The starting design was a nanobody of 125 residues directed against an EthD family reductase from Actinomycetes.

Target sequence: MYDIFVLYQRPEDQEDFDKHYRTVHAPLVEAMPLVREFTWGPVAGAGDGTPYLVARMTYATQDDAERSLSSPEGQAAVADLGSFAGAGVLILNSVRTSTWQR

Starting nanobody: QVQLQESGGGLVQAGGSLRLSCAASGHTFFLLTVGWFRQAPGKEREFVGAIELPSDRTSYADSVKDRFTISRDNAKNTVYLEMNNLKPEDTAVYYCAASRRMNFDTSRPRLYQYWGQGTQVTVSS

Backbone model:
């Protein structure tokens, strides 16, 4: 599995951020092809530099993630970041290794 | 792990043109900000310009605006710096850098996590 984490820095207007994310941005992500799972939620804590919201998109492979984000839907989702995420965004990519389970 | 390699530097006459390349390995140039910086001997490292991928939103230092253009080729996983109307003052080592951040002050070197080794550009009179 291949994960993309998107960490949003704390916005000046949190209510406006939340409304735009829920009503505009999340639907754009949900329209993207090849996404296996999309989740998002607030980050616990209040320290300086602590992200405000974290999102995760999961793909089967890195190639699927690249195809998805190169699509018209993917480009629209990335372009929308300029509309509400002006405080900054950090993006992390991770190839998930299987964890040990009983 | 993003590994960056610059190429295309060299000697050019004033008024000439040169295209630098920044090739990535270990990661596709995707969901990254790619910046170009330069450093002349005895001077501080200077921001040249940046591109956010995949949106292609660009920004440039005032000193190079209208002379330099940043572009990309996804098939080759490469970002370019096209430099036109070169001046002796453009003589420097040019570095490409990559950041996992977007919507940030692209002129700040500390916000870039990955750096190439640099390529020398020399502009003669």

All structures and binding outcomes described here were computed with a structure prediction model, and none was measured experimentally. Residues are numbered sequentially along each chain, not by an antibody scheme.

The binder's CDR3 lay along a target strand, where R100 and M102 formed backbone hydrogen bonds with target I91 and V89, and N103 bonded to the backbone of target L81 and A85. In CDR1, T28, F30 and L31 together covered target E66 and L69 on a helix and I4 and I91 on strands. P54 in CDR2 rested on target V78. Each mutant was made from, and compared with, the best design so far, called the reference.

The first mutant combined P54A, N103G and R108D, replacing the proline on target V78, the asparagine bonded to target L81 and A85, and an arginine with no lasting contact. It came out behind in the prediction. A54 and G103 only grazed the target, and T28 lost target E66, although R101 gained target L90. Trimming the contacting side chains may have been costly, but no swap was isolated.

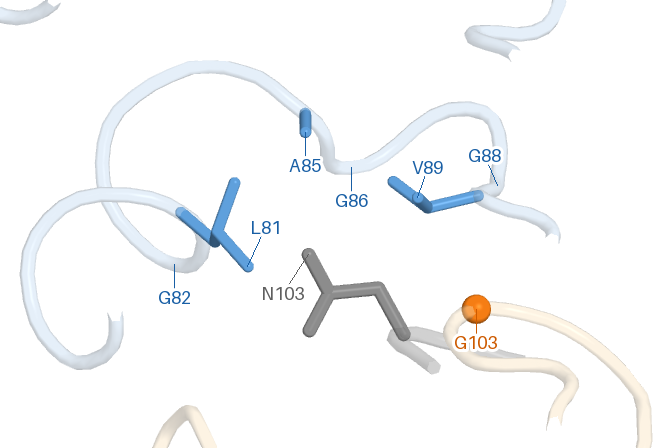
The N103G swap near target L81, A85 and G86, with the old side chain in gray, the new residue in orange and the target in blue. Throughout, dashed lines are the polar contacts of just the one model drawn; the description keeps to bonds found in a majority of the models.

F29Y added a hydroxyl to a CDR1 ring that had no stable contact with the target. The mutant was predicted to bind better and became the reference. The pose shifted, with Y29 hydrogen bonding to target Y2 and Q62 and lying against E66 and L69. Binder H27 reached target Q62, F30 exchanged target L69 for I91 and N93, and T28 left target E66. The hydroxyl's polar partners probably favored this new seating.

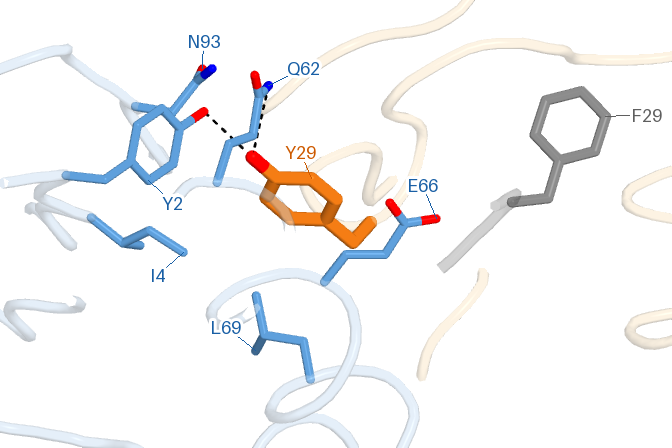
F29Y among target Y2, Q62, E66 and L69, with the old binder laid onto the new pose.

In CDR3, N103K replaced an asparagine that now bonded to the backbone of target A85 and touched G86. The modelled interface improved, and the lysine was carried forward. K103 kept the contact with target G86 but lost the hydrogen bond, so the contacts did not explain the gain.

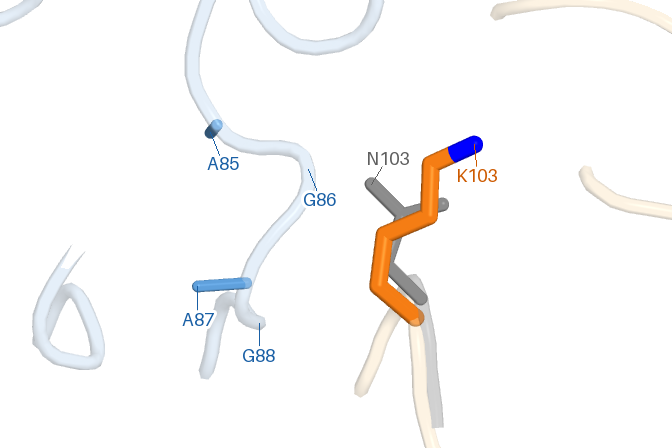
N103K beside the target loop from A85 to G88.

R100Y put an aromatic ring in place of the arginine that paired with the backbone of target I91 and, in this reference, also bonded to target N93. The swap was predicted to weaken binding greatly. Y100 retained only the backbone pairing, suggesting that the polar link to target N93 mattered in this background.

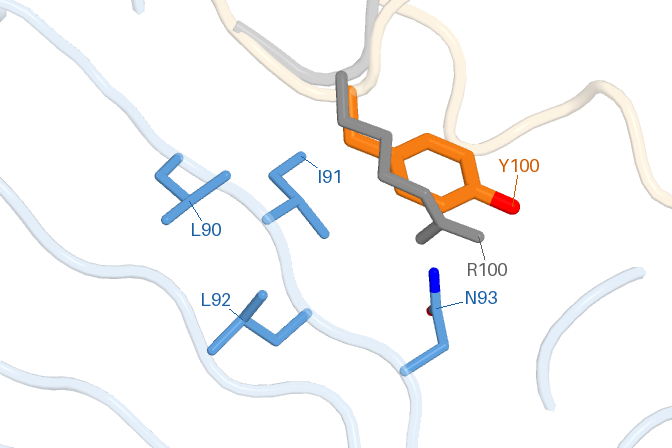
R100Y against the target strand from L90 to N93.

P109E introduced an acid at a CDR3 position that did not engage the target. The mutant was inferior by the score. E109 was likewise unengaged, although binder Q1 gained a hydrogen bond to target Q62. The proline may have helped to shape the loop, an effect that contacts would not reveal.

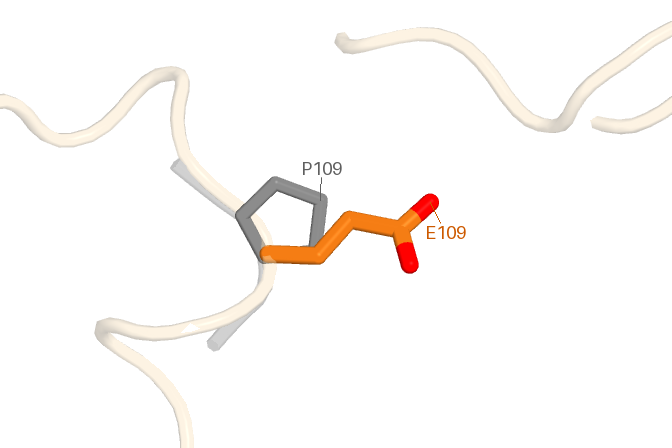
P109E, with no target residue near enough to be drawn.

M102I altered the residue that paired with the backbone of target V89 and nestled against both V89 and L81. The modelled interface deteriorated sharply. I102 preserved its interactions with target V89 but no longer reached L81. Isoleucine is also hydrophobic, but it is shorter and branches near the backbone, so the site probably depended on the reach and flexibility of methionine.

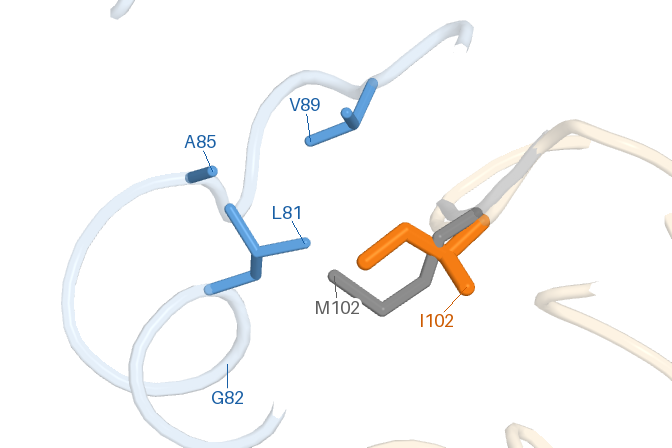
M102I near target L81, A85 and V89.

F30T and K103G were introduced together, removing a ring that lay on target I91 and N93 and a lysine that lay on target G86. This mutant came out ahead in the prediction, and both swaps entered the reference. T30 still touched target I91 and formed a hydrogen bond to N93, while binder R100 lost its own bond to that residue. G103 merely brushed the target loop from G86 to G88. Elsewhere, Y29 gained target S70, and P54 gained target A79 and L81. Smaller residues may have let the binder settle closer to the helices, though the credit could not be divided between them.

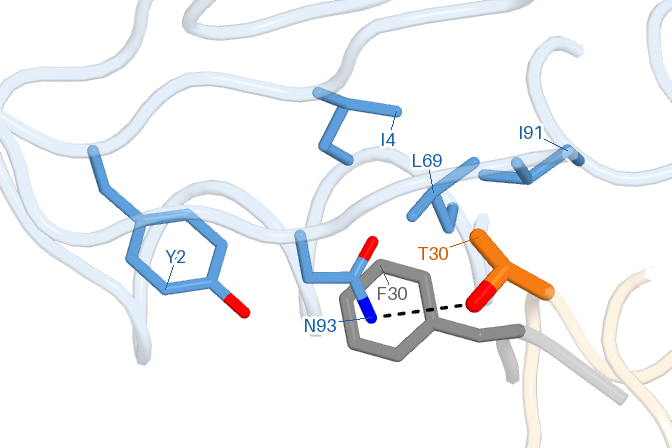
F30T near target L69, I91 and N93.

R100F replaced an arginine whose contacts were now confined to target I91, through backbone pairing and packing. The mutant was predicted to bind worse. F100 kept the pairing but leaned on target L90 and L92 instead. These hydrophobic contacts apparently did not make up for what arginine had supplied.

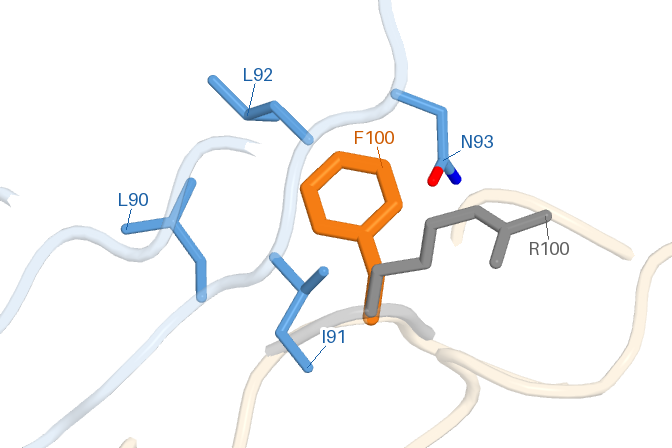
R100F alongside target L90, I91 and L92.

The next mutant carried Y29F, T30S and S55D. In the reference, Y29 lay on target L69 and S70, T30 touched target I91 and bonded to N93, and S55 skimmed target G82. The combination fell behind in the prediction. F29 contacted target Y2, I4, E66, L69 and N93, D55 remained marginal, and P54 gained target G82. However, S30 lacked the bond to target N93, and M102 lost target L81. Those losses may have outweighed the wider packing of the ring.

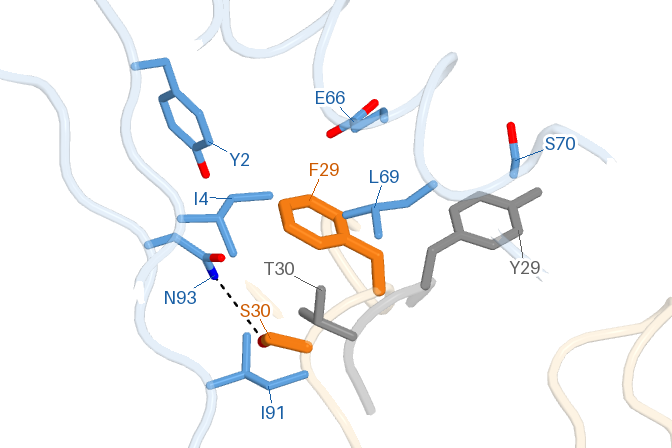
Y29F and T30S near target Y2, E66, L69, I91 and N93.

L31I was paired with R100Y, changing a leucine that no longer had a lasting contact and the arginine on target I91. Together they were predicted to weaken binding. I31 remained unengaged, while Y100 held the backbone pairing and met target L90 and L92. In CDR1, Y29 gained a bond to target Y2 but lost S70, H27 left target Q62, and T30 lost its bond to target N93. This loosening could have contributed, and either swap might have caused it.

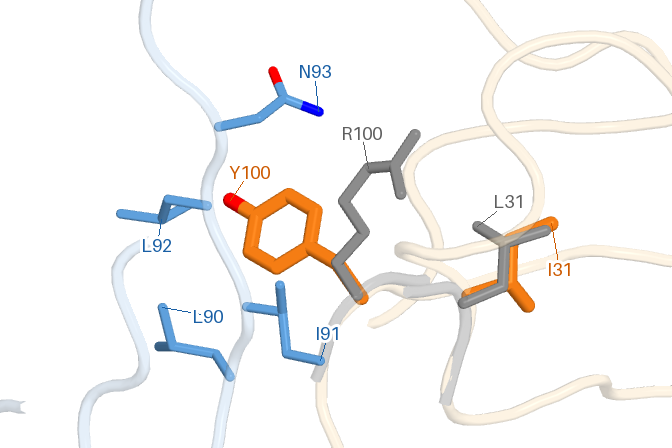
R100Y and L31I, shown with target L90 to N93.

R100G removed the side chain that lay against target I91 altogether. The mutant was far inferior by the score. Backbone pairing survived, but binder F104 lost its contacts with target Q9 and G88. Glycine probably made this stretch of CDR3 too flexible to hold the residues beyond it in place.

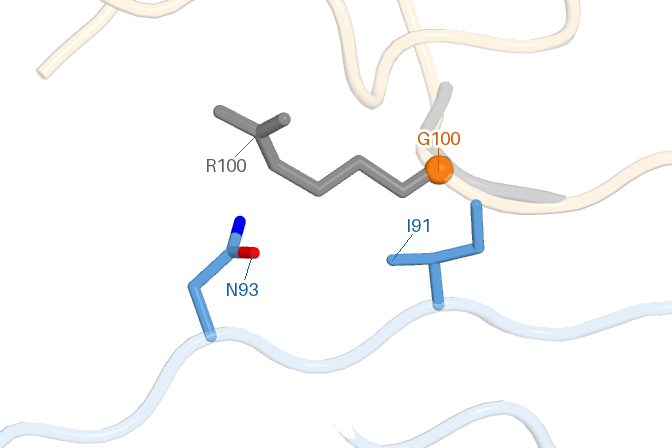
R100G beside target I91 and N93.

Y29V substituted a small, branched side chain for the ring on target L69 and S70. Predicted binding was essentially unchanged, and the reference kept its tyrosine. V29 touched target E66, L69 and S70, while P54 lost target A79 and F104 lost target Q9. In this pose, modest hydrophobic packing on the helix seemed sufficient at position 29.

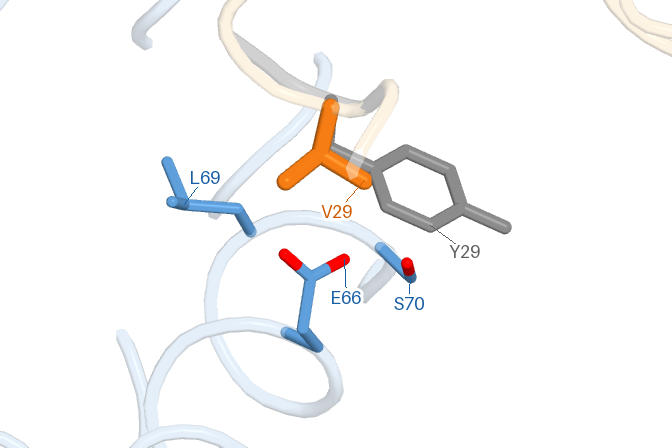
Y29V against target E66, L69 and S70.

R100Q exchanged the arginine on target I91 for a neutral polar residue. The mutant drew level in the prediction and was not adopted. Q100 kept the backbone pairing and added hydrogen bonds to target N93 and the backbone of I91. A positive charge therefore appeared dispensable here.

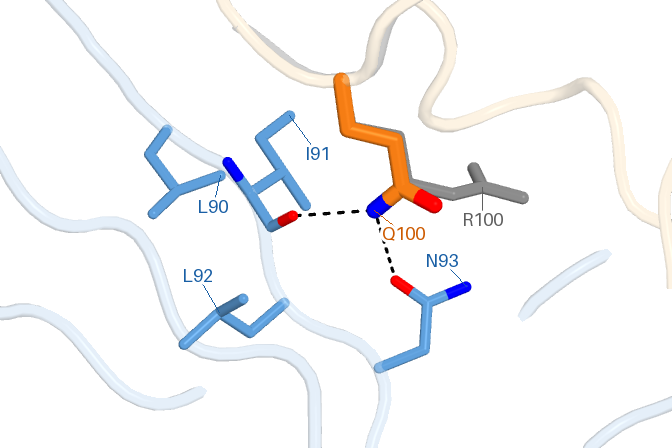
R100Q along target L90, I91, L92 and N93.

In CDR2, S55G removed a side chain that only just reached target G82. The modelled interface was about as good as before, and the serine stayed. G55 made no persistent contact, consistent with a peripheral position that contributed little.

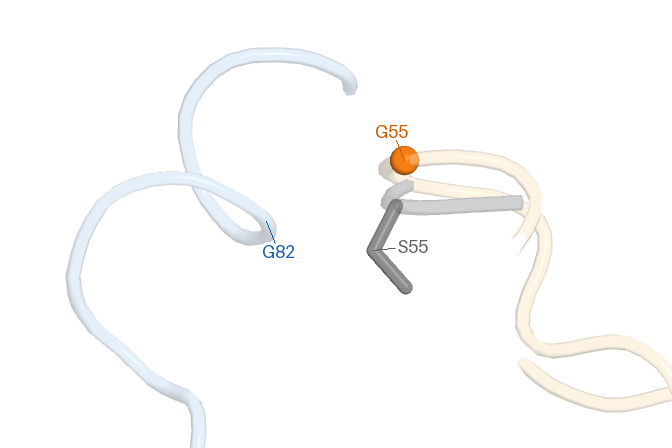
S55G near target G82.

Y29S, P54V and G103S changed all three loops, at the tyrosine on target L69 and S70, the proline on target V78, A79 and L81, and the glycine beside target G86 to G88. This mutant was predicted to bind worse. S29 bonded to target E66 and touched L69, V54 met target V78 and G82 but not A79 or L81, and S103 had no stable partner. Binder F104 also lost target Q9 and G88. Poorer packing at several sites was a plausible cause, with no single swap identifiable as responsible.

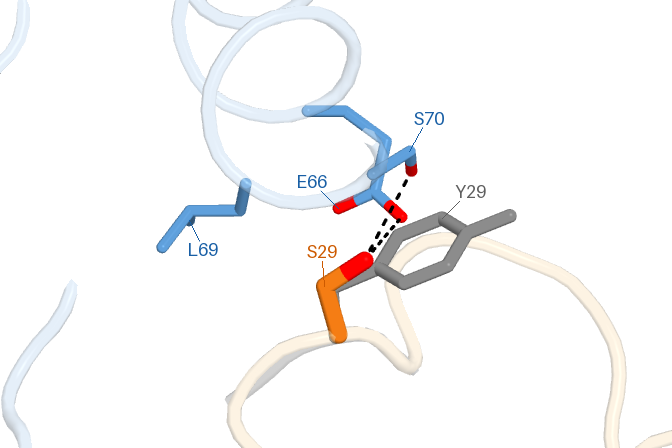
Y29S beside target E66, L69 and S70.

R101F placed a ring where an arginine had rested on target L90. By the score it was roughly equivalent, so the reference stood. F101 covered target L90 and L92, and F104 also reached target L90, but P54 lost target V78. Gains on the strand may have been offset on the helix.

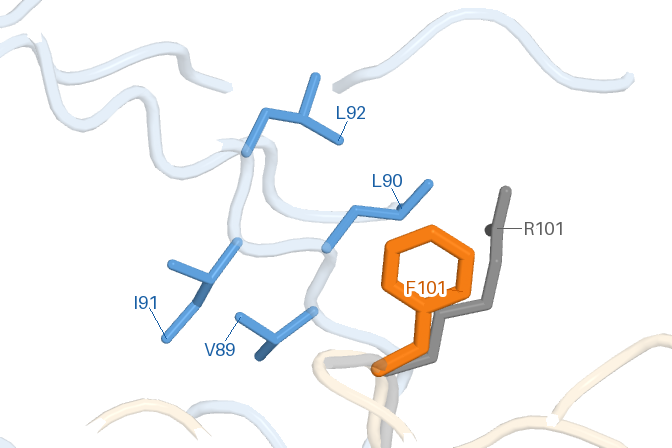
R101F over the target strand from V89 to L92.

L32F, P54F and M102T were then combined. L32 had lain on target V89 and I91, P54 on target V78, A79 and L81, and M102 on target L81, A85 and V89. The mutant came out far behind in the prediction. It could not be placed reliably on the target, so new contacts could not be assigned. Adding bulky rings while shortening the methionine may have spoiled the fit of the hydrophobic center.

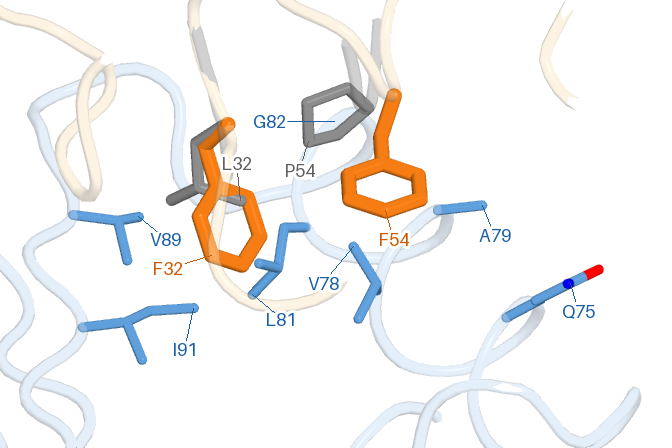
P54F and L32F near target V78, L81, V89 and I91, with the mutant laid onto the earlier design's pose.

Another mutant joined V34I, R100Y and Q113D, of which only the arginine, on target I91, had been in regular contact. It was superior by the score and became the reference. Y100 made just the backbone pairing, and neither I34 nor D113 engaged the target, leaving the gain unexplained by contacts. Because R100Y had fared poorly in earlier backgrounds, I34 or D113 may have helped the loops accommodate the ring, but neither was tested alone.

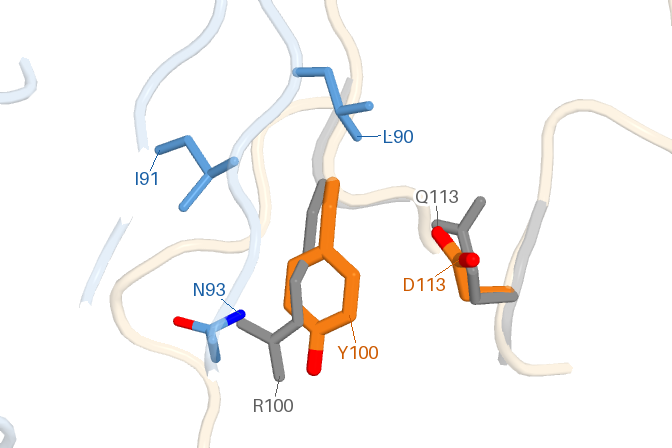
R100Y and Q113D, shown with target L90, I91 and N93.

G103T added a branched side chain where glycine had lightly touched target G86 to G88. The mutant was predicted to bind much worse and was set aside. T103 grazed only target G88, while M102 lost target L81 and F104 lost target Q9 and G88. Lysine had been accepted here earlier, so branching near the backbone, more than size itself, probably disturbed the loop and its neighboring contacts.

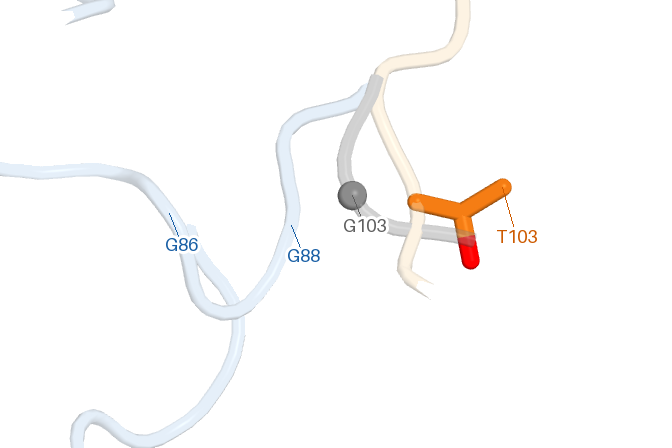
G103T next to target G86 and G88.

The best design overall thus carried F29Y, F30T, V34I, R100Y, N103G and Q113D. It was predicted to bind far better than the starting nanobody, and its interface was modelled with confidence.

Final nanobody: QVQLQESGGGLVQAGGSLRLSCAASGHTYTLLTIGWFRQAPGKEREFVGAIELPSDRTSYADSVKDRFTISRDNAKNTVYLEMNNLKPEDTAVYYCAASYRMGFDTSRPRLYDYWGQGTQVTVSS

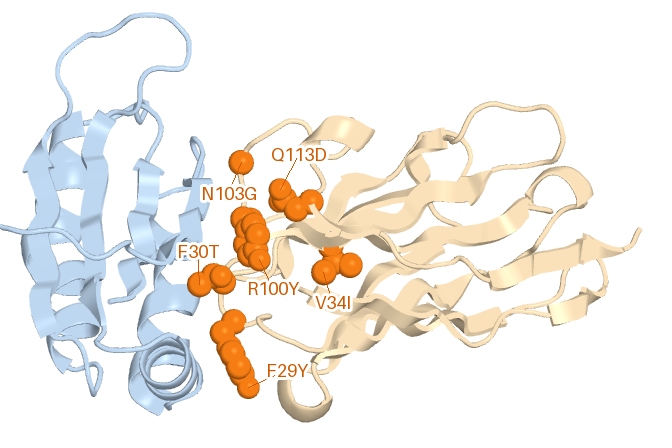
The whole final complex, with the target in pale blue, the binder in pale orange and the side chains that differ from the start as orange spheres.

Taken together, the predictions favored a binder whose CDR3 backbone paired with target I91 and V89 through positions 100 and 102. They favored a long, flexible methionine at 102 to reach target L81, glycine at 103, and a loop shape that kept F104 on target Q9, G88 and V89. Position 101 covered target L90 with either arginine or phenylalanine. The side chain at 100 depended on context: arginine and glutamine were comparable, and tyrosine came out ahead only alongside I34 and D113. Around this center, the preferred design had tyrosine at 29 on target L69 and S70, where valine had also served, threonine at 30 bonded to target N93, and H27 bonded to target Q62 and E66. Binder L32 lay on target V89 and I91, and the compact P54 on target V78, A79 and L81.

The predictions disfavored glycine at 100, branching near the backbone at 102 or 103, glutamate in place of P109, and bulky rings at 32 and 54 combined with a shortened 102. Extra contact with target L90 and L92 brought no predicted benefit, whereas every mutant in which position 102 lost its reach to target L81 came out behind.